# Fitting an antibody to a DUF6908 domain

A binder at this site has to cover a hydrophobic loop of prolines and isoleucines while accommodating the acidic and basic side chains around it. The target is a DUF6908 domain-containing protein from Planctomycetaceae, and the binder is an antibody Fv. All structures and binding outcomes here are predictions, with no measurements behind them.

Target: MLSKLNKKAEKTFRVLLSDMKLHQSRIIDNSETFMKVHVEVIGKHHKSYVVSVAHYFIQEGDMCCDPDMTFMVNDTGVYPLTFQQAIPPIYQEAARIEDDGVKYAAKLQRDLTRFANDWMSNIQSQQF

Starting design: VH: QVQLVESGGGVVQPGRSLRLSCAASGFTSKVYFDHWVRQTPDRGLEWVAIIMSNGRSKFYADSVKGRFTISRDNYKNTLYLQMNSLRAEDTAVYFCARQVFEDLFHSFKEYWGQGTLVTVSS VL: DIQMTQSPSTLSASVGDRVTITCRASQSVSIYLAWYQQKPGKAPKLLIYKADNLETGVPSRFSGSGSGTEFTLTISGLQPDDFVTYYCLQSGRGFTFGQGTKVEIK

A model of the two together, with the target as the first chain:
Amino acid sequence: MLSKLNKKAEKTFRVLLSDMKLHQSRIIDNSETFMKVHVEVIGKHHKSYVVSVAHYFIQEGDMCCDPDMTFMVNDTGVYPLTFQQAIPPIYQEAARIEDDGVKYAAKLQRDLTRFANDWMSNIQSQQF
Amino acid sequence: QVQLVESGGGVVQPGRSLRLSCAASGFTSKVYFDHWVRQTPDRGLEWVAIIMSNGRSKFYADSVKGRFTISRDNYKNTLYLQMNSLRAEDTAVYFCARQVFEDLFHSFKEYWGQGTLVTVSS
Amino acid sequence: DIQMTQSPSTLSASVGDRVTITCRASQSVSIYLAWYQQKPGKAPKLLIYKADNLETGVPSRFSGSGSGTEFTLTISGLQPDDFVTYYCLQSGRGFTFGQGTKVEIK
């Protein structure tokens, strides 16, 4: 069974997502001291959307992510799919949406869910 | 069969510009990290730049920052290195490399091109 | 910013020998250290990533160890094709290659 964000983290996530449509993006930047939050709706599969949430920082004109995660979002919840980071270069695919369902690595997907719950809590306190 | 092929090297004068290309073929992964790495006999291997497959995250070595730009065209599956304000110390063989990360179906694998020579001299 | 010190610069050995090559980082790079082999006139070839993971198709006589600031590549039972140059690369704090180690036949 896919792991999903807890209720508190999901609430924060849905505030970030707002009413955005496919291929729309926005930046939440309510603090001078904390990293901006970039949100983009990057895909749709039936009733589910794929959403990217990322911290990007700019170093002398270079945009670097730390991290960039993707999520499957539908009326039942918000489910982490991937994690990536530029420095060090890291990519983890915990789940993949396919035509006939979702393939996933259960332990990694739960680990990413725990990370994402904490991350949403940090975003809540830093940006809201 | 996967392949990376560099092109665009040549002899140029200091202060001029050159654009290198790296054509990728046969790859099926949509998530990867692309690099430029250069090499000289006396300095060995030097990392130059990285770009993520989404085109948004980039990072450069201090020695080239502000002068070089890494980019990619996902339609053509081609990686670029725009080299401006070239200096004698930029003379090197330039390699492109692609890291394809482990996913649910694939192991991590790194691929390299054969290199293209850039010579910067008066 | 990160300096990588690779040693030795040159190593003489015989076929069948066990050898070690060391890389030291000026600051911790966690586990983000890779080892490369390079034959003359060819592109580098990845052997080990994340300190101790063999890339697909790399013979098991190659192994890596270490974390933080000190890392070792070990080649157990040198073969004729192993008498080439080796480089480390840190990717934990930017990207920095070591200076290389040439392995020569004794």
């Amino acid at each position: 069974m896919l792991s999903k964000l807890n209720k508190k983290a999901e609430k924060t996530f849905r505030v970030l997502l707002s009413d955005m449509k496919l291929h729309q993006s926005r930046i939440i930047d309510n603090s001078e001291t904390f990293m901006k939050v970039h949100v983009e709706v990057i895909g749709k599969h039936h009733k589910s959307y794929v959403v990217s949430v990322a911290h990007y920082f700019i170093q002398e004109g270079d945009m670097c992510c730390d991290p960039d995660m993707t999520f499957m979002v539908n009326d039942t919840g918000v489910y982490p799919l991937t994690f990536q980071q530029a420095i060090p270069p890291i990519y983890q695919e915990a789940a993949r949406i396919e035509d006939d369902g979702v393939k996933y690595a259960a332990k990694l997907q739960r680990d990413l869910t725990r990370f994402a719950n904490d991350w949403m809590s940090n975003i809540q306190s830093q940006q809201f | 069969q996967v392949q990376l092929v560099e092109s665009g090297g040549g002899v140029v004068q200091p202060g001029r510009s050159l654009r290198l290309s790296c054509a990728a073929s046969g790859f099926t992964s949509k998530v990867y990290f692309d690099h430029w790495v250069r090499q000289t006999p006396d300095r060995g291997l030097e990392w130059v730049a990285i770009i993520m497959s989404n085109g948004r995250s980039k990072f450069y070595a201090d020695s080239v920052k502000g002068r070089f730009t890494i980019s990619r065209d996902n339609y053509k599956n081609t990686l670029y290195l725009q080299m401006n304000s070239l200096r004698a110390e930029d003379t090197a063989v330039y390699f492109c490399a692609r890291q394809v990360f482990e996913d649910l179906f694939h192991s991590f694998k790194e691929y390299w091109g054969q290199g293209t020579l850039v010579t910067v001299s008066s | 910013d990160i300096q990588m010190t690779q040693s030795p610069s040159t190593l003489s050995a015989s076929v069948g020998d066990r050898v070690t090559i060391t890389c030291r980082a000026s600051q911790s790079v966690s586990i983000y250290l890779a080892w490369y082999q390079q034959k003359p006139g060819k592109a580098p070839k990845l052997l080990i990533y994340k300190a101790d993971n063999l890339e697909t198709g790399v013979p098991s006589r190659f192994s890596g160890s270490g974390s933080g600031t000190e890392f070792t590549l070990t080649i157990s039972g040198l073969q004729p094709d192993d008498f080439v140059t080796y480089y480390c690369l840190q990717s934990g704090r930017g990207f920095t290659f070591g200076q290389g180690t040439k392995v020569e036949i004794k």

Numbering runs sequentially along each chain. Binder residues are labelled heavy or light.

## Heavy phenylalanine 101 to tyrosine, light tyrosine 32 to leucine

Heavy Phe101 rests on target Pro89, Ile90 and Tyr91, and light Tyr32 on Pro88 and Ile90. One would expect this variant to bind far more weakly than the starting design. No reliable complex emerges. A hydroxyl against the hydrophobic loop or the loss of a ring could be responsible.

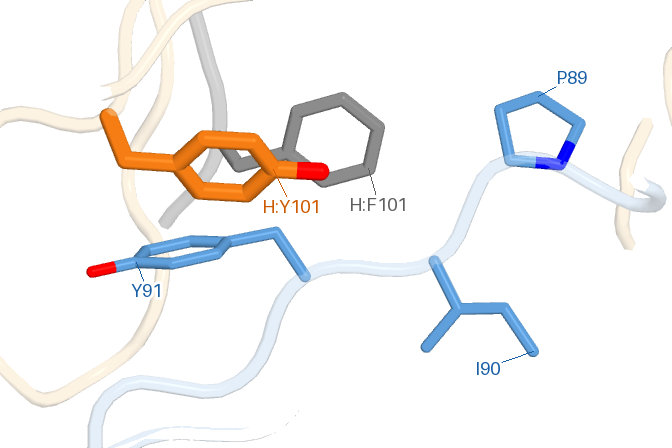
Heavy phenylalanine 101 to tyrosine beside target Pro89, Ile90 and Tyr91, with the old side chain gray, the new orange and target residues blue. These views use one predicted model apiece and draw its polar contacts as dashes; a bond that most other predictions lack is treated as absent in the text.

## Heavy isoleucine 50 to glutamate, heavy phenylalanine 105 to aspartate

Heavy Ile50 contacts target Pro89, and heavy Phe105 lies against Arg96. What these swaps do to predicted binding is improve it, making this the best design so far. Heavy Glu50 only grazes the loop, while heavy Asp105 forms salt bridges with target Arg96 and Lys103. Charge pairing is the likelier explanation, though the swaps arrive together.

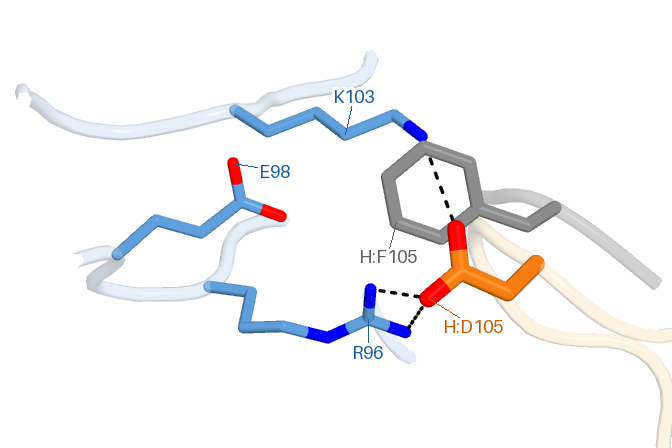
Heavy phenylalanine 105 to aspartate, with target Arg96, Glu98 and Lys103.

## Light tyrosine 32 to isoleucine, light glycine 94 to tyrosine

Light Tyr32 covers target Pro88 and Ile90, while light Gly94 brushes Ile87. With these swaps applied, predicted binding falls below the best design so far. Light Tyr94 meets target Ile87 and hydrogen-bonds to Asp62 and the Gln59 backbone. However, light Ile32 misses Ile90, and heavy Phe101 loses Pro89. The new bonds apparently cannot repay the lost packing.

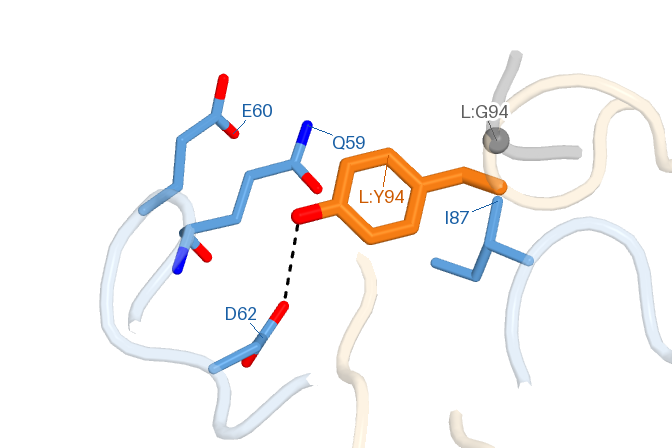
Light glycine 94 to tyrosine, with target Gln59, Glu60, Asp62 and Ile87.

## Heavy serine 57 to tyrosine, heavy phenylalanine 101 to leucine

Heavy Ser57 hydrogen-bonds to the target's Cys65 backbone, and heavy Phe101 spans Pro89 to Tyr91. Of this variant and the best design so far, the latter is predicted to bind far better. The variant finds no convincing placement. Tyrosine may crowd the target strand, and leucine may cover the loop poorly.

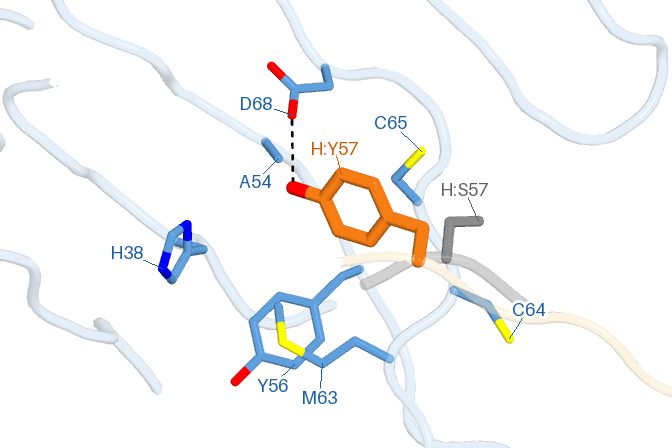
Heavy serine 57 to tyrosine near target Met63, Cys64, Cys65 and Asp68.

## Light tyrosine 32 to tryptophan, light phenylalanine 95 to leucine

Light Tyr32 meets target Pro88 and Ile90, and light Phe95 meets Ile87 and Pro89. Set against the best design so far, this variant is a weaker binder in the model. Light Trp32 keeps both partners, but light Leu95 makes no lasting contact, probably because it lacks the ring's reach.

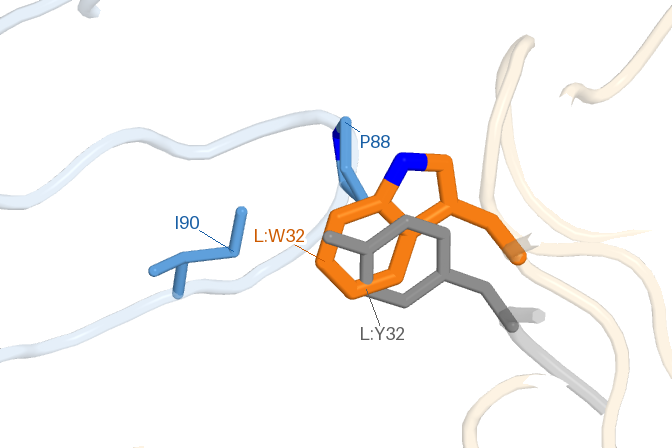
Light tyrosine 32 to tryptophan, with target Pro88 and Ile90.

## Heavy aspartate 105 to threonine, light phenylalanine 95 to tyrosine

Heavy Asp105 pairs with target Arg96 and Lys103, while light Phe95 sits on Ile87 and Pro89. One would expect much weaker binding than with the best design so far. The docking becomes uncertain. Threonine cannot make salt bridges, and tyrosine brings a hydroxyl to a nonpolar contact; either could matter.

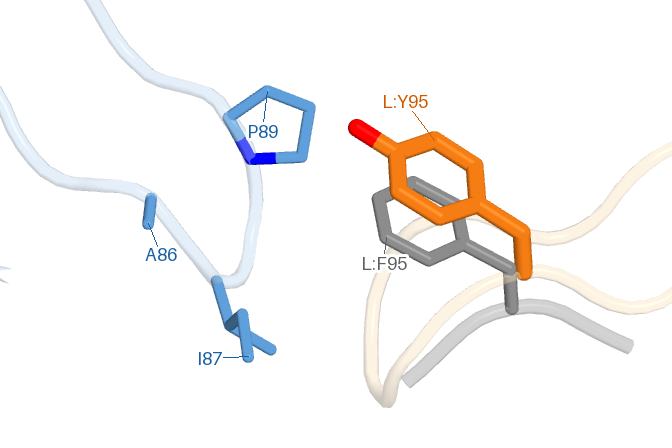
Light phenylalanine 95 to tyrosine, with target Ala86, Ile87 and Pro89.

## Heavy aspartate 103 to leucine, light phenylalanine 95 to methionine

Heavy Asp103 pairs with target Arg96 but also presses against the like-charged Glu93. Light Phe95 touches Ile87 and Pro89. The predicted effect, relative to the best design so far, is reduced binding. Heavy Leu103 settles against target Ala94, Arg96 and Lys103, whereas light Met95 finds no stable partner. Losing that ring is again a plausible cause.

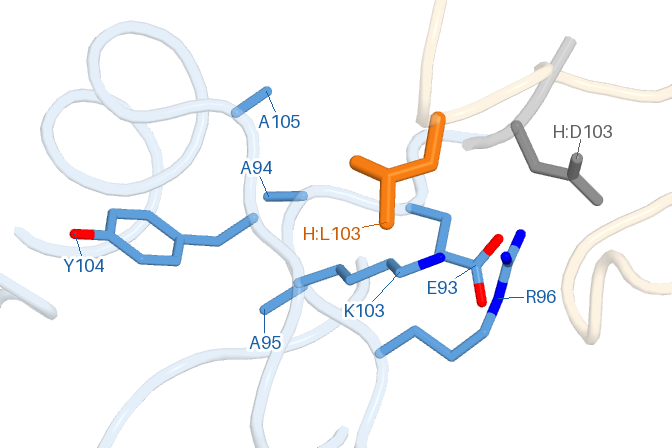
Heavy aspartate 103 to leucine, with target Glu93, Ala94, Arg96 and Lys103.

## Light tyrosine 32 to tryptophan, light phenylalanine 95 to serine

Light Tyr32 and light Phe95 together cover target Ile87 through Ile90. With both replaced, binding presumably drops far below the best design so far. Light Trp32 holds its contacts, but light Ser95 disengages, and heavy Phe33 loses target Gln85 and Ile90. Only light position 95 differs from the earlier tryptophan variant, so serine serves worse than leucine, probably by leaving a larger gap.

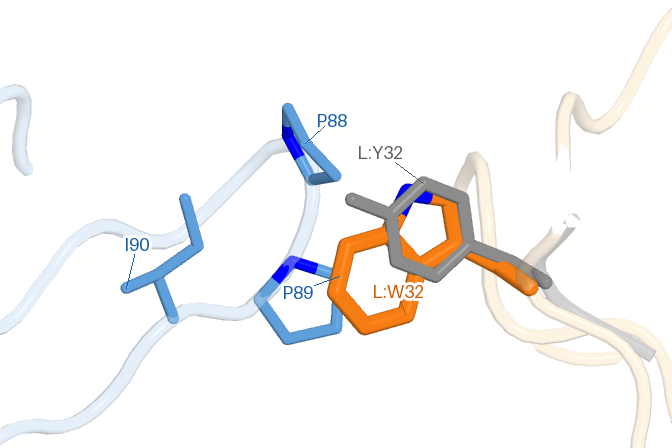
Light tyrosine 32 to tryptophan near target Pro88, Pro89 and Ile90, with the old binder laid onto the new pose.

## Heavy valine 31 to tyrosine, heavy glutamate 50 to lysine

Heavy Val31 leans on target Tyr91, and heavy Glu50 skims Ala86, Ile87 and Pro89. Between this variant and the best design so far, the prediction strongly favors the latter. With no dependable pose, contacts cannot say why. Added bulk beside Tyr91 and a positive charge beside the loop are both suspects.

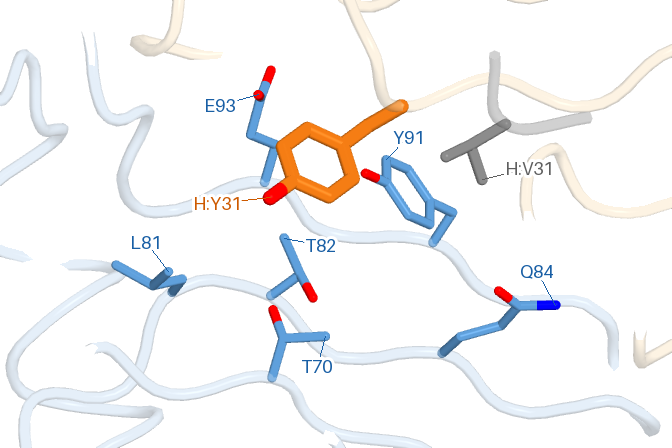
Heavy valine 31 to tyrosine near target Thr82, Gln84, Tyr91 and Glu93.

## Heavy asparagine 54 to methionine, heavy arginine 56 to tyrosine

Heavy Asn54 lightly touches target Tyr56 and Asp68. Heavy Arg56 forms a salt bridge with target Glu40 and rests on Tyr56. Against the best design so far, this variant is a far weaker predicted binder. The model cannot place it confidently, perhaps because neither new side chain complements this acidic patch.

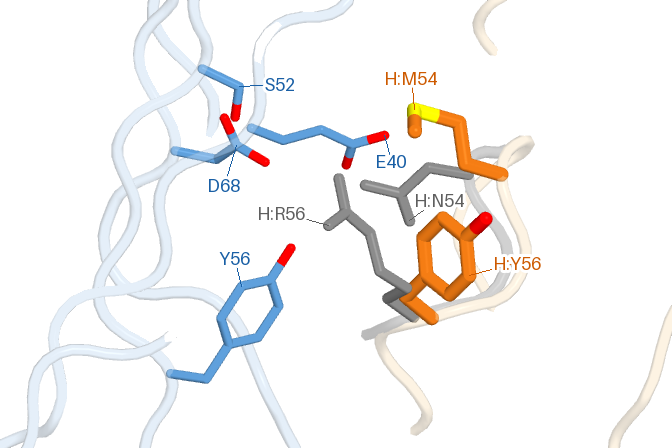
Heavy arginine 56 to tyrosine and asparagine 54 to methionine near target Glu40, Tyr56 and Asp68, with the variant laid onto the earlier design's pose.

## Heavy valine 31 to alanine, heavy methionine 52 to asparagine, light tyrosine 32 to tryptophan

Heavy Val31 touches target Tyr91, heavy Met52 lies on Cys65, Gln84 and Ala86, and light Tyr32 covers Pro88 and Ile90. One would expect this variant to bind more tightly than the best design so far, which it replaces.

Heavy Ala31 meets target Tyr91, Gln92 and Glu93, heavy Asn52 hydrogen-bonds to Asp68, and light Trp32 retains Pro88. Smaller heavy-chain residues may allow a closer approach, though no swap can be credited alone. Tryptophan is evidently tolerated, which further implicates the loss of light Phe95 in the earlier setbacks.

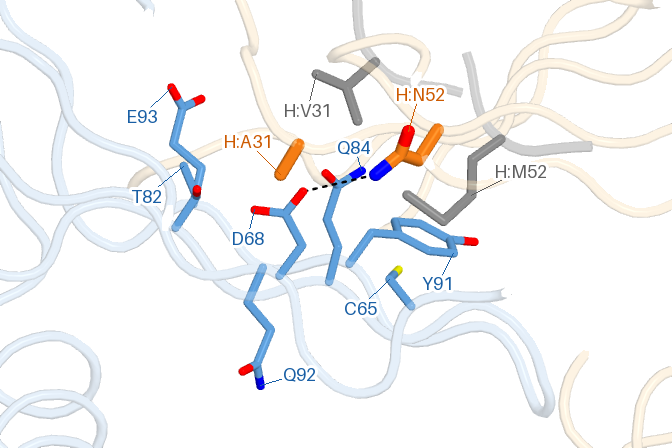
Heavy methionine 52 to asparagine and valine 31 to alanine, with target Asp68, Gln84, Tyr91 and Glu93.

## Heavy aspartate 103 to glycine, heavy leucine 104 to phenylalanine

Heavy Asp103 lies between attraction to target Arg96 and repulsion from Glu93, while heavy Leu104 contacts Lys103 and Tyr104. The predicted effect is better binding, and this becomes the best design so far. Heavy Gly103 makes no persistent contact, but heavy Phe104 spreads across target Glu93 to Arg96 and Lys103 to Ala105. Relieved repulsion, backbone freedom and broader packing could each contribute.

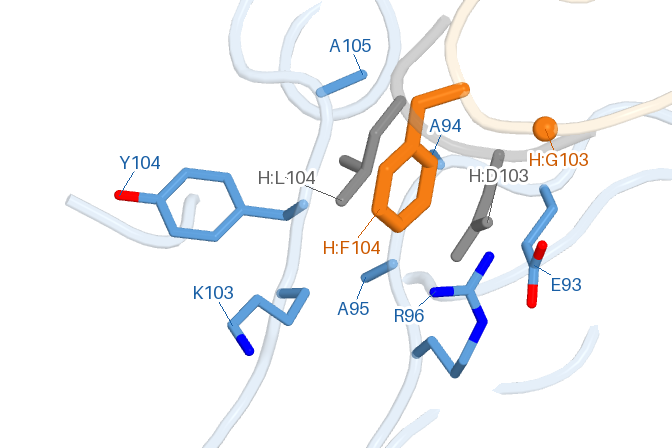
Heavy leucine 104 to phenylalanine and aspartate 103 to glycine, with target Glu93 to Arg96 and Lys103 to Ala105.

## Heavy phenylalanine 33 to threonine, heavy phenylalanine 59 to glycine

Heavy Phe33 covers target Gln85, Ala86 and Pro89 to Tyr91, and heavy Phe59 covers Asp62, Cys64 and Ile87. With these swaps, binding is presumably much weaker than for the best design so far. No credible complex forms, probably because so much hydrophobic surface disappears at once.

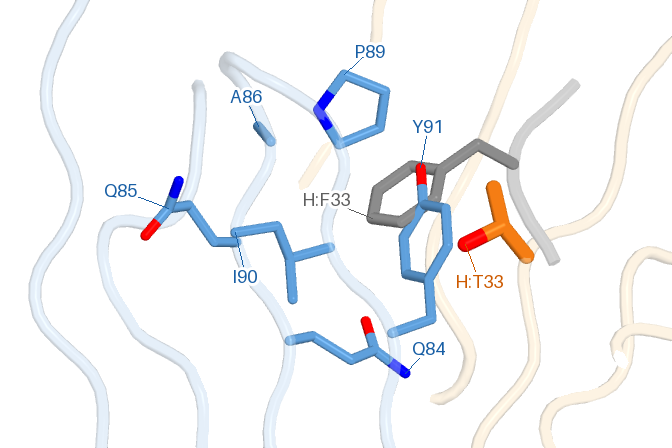
Heavy phenylalanine 33 to threonine, with target Gln85, Ala86, Pro89, Ile90 and Tyr91.

## Heavy glutamate 50 to isoleucine, heavy phenylalanine 104 to leucine, heavy lysine 109 to arginine

Heavy Glu50 grazes the target loop, heavy Phe104 spans Glu93 to Arg96 and Lys103 to Ala105, and heavy Lys109 has no regular partner. Of this variant and the best design so far, neither is clearly the better predicted binder, so the swaps are not kept.

Heavy Ile50 touches target Ala86, heavy Leu104 keeps most of the ring's contacts, and heavy Arg109 stays unengaged. Unless effects cancel, neither heavy Glu50 nor heavy Phe104 is essential, which points toward heavy Asp105 and Gly103 in the earlier gains.

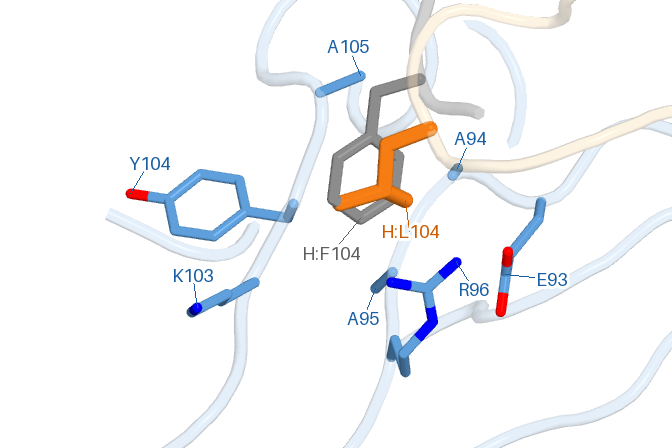
Heavy phenylalanine 104 to leucine, with target Glu93 to Arg96 and Lys103 to Ala105.

## What this target wants

The overall best carries heavy Ala31, Glu50, Asn52, Gly103, Phe104 and Asp105, plus light Trp32. It has a confidently modelled interface and is predicted to bind far better than the start.

Final design: VH: QVQLVESGGGVVQPGRSLRLSCAASGFTSKAYFDHWVRQTPDRGLEWVAEINSNGRSKFYADSVKGRFTISRDNYKNTLYLQMNSLRAEDTAVYFCARQVFEGFDHSFKEYWGQGTLVTVSS VL: DIQMTQSPSTLSASVGDRVTITCRASQSVSIWLAWYQQKPGKAPKLLIYKADNLETGVPSRFSGSGSGTEFTLTISGLQPDDFVTYYCLQSGRGFTFGQGTKVEIK

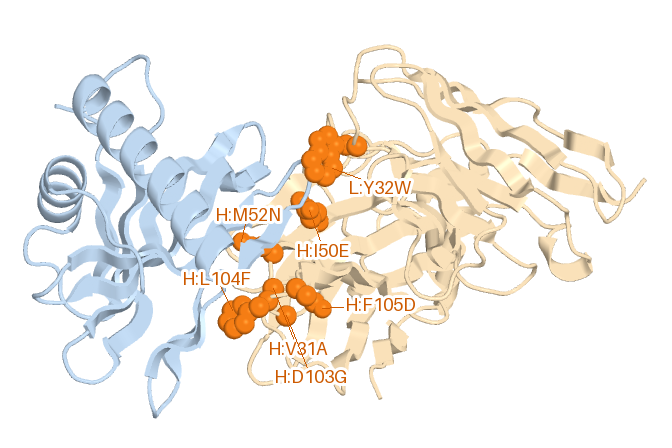
The final complex, with the target pale blue, the binder pale orange and the changed side chains as orange spheres.

The predictions favor aromatic cover for the target's Ile87 to Tyr91 stretch: phenylalanine at heavy 33, 59 and 101 and light 95, with tyrosine or tryptophan at light 32. Heavy 104 takes phenylalanine or leucine against target Ala95 and Tyr104.

Around that core, they favor small residues at heavy 31 and 103, heavy Ser57 against the target's Met63 and Cys65 backbone, and heavy Arg56 opposite Glu40. Heavy Asn52 offers a hydrogen bond, finally to target Gln84. Aspartate is favored at heavy 105, although its salt bridges are not evident in the final model.

Predicted binding suffers in variants that shrink the core rings, add hydroxyls to them, put tyrosine at heavy 31, 56 or 57, or put lysine at heavy 50. Each of these swaps comes with another, so the warnings apply most firmly to the combinations tried.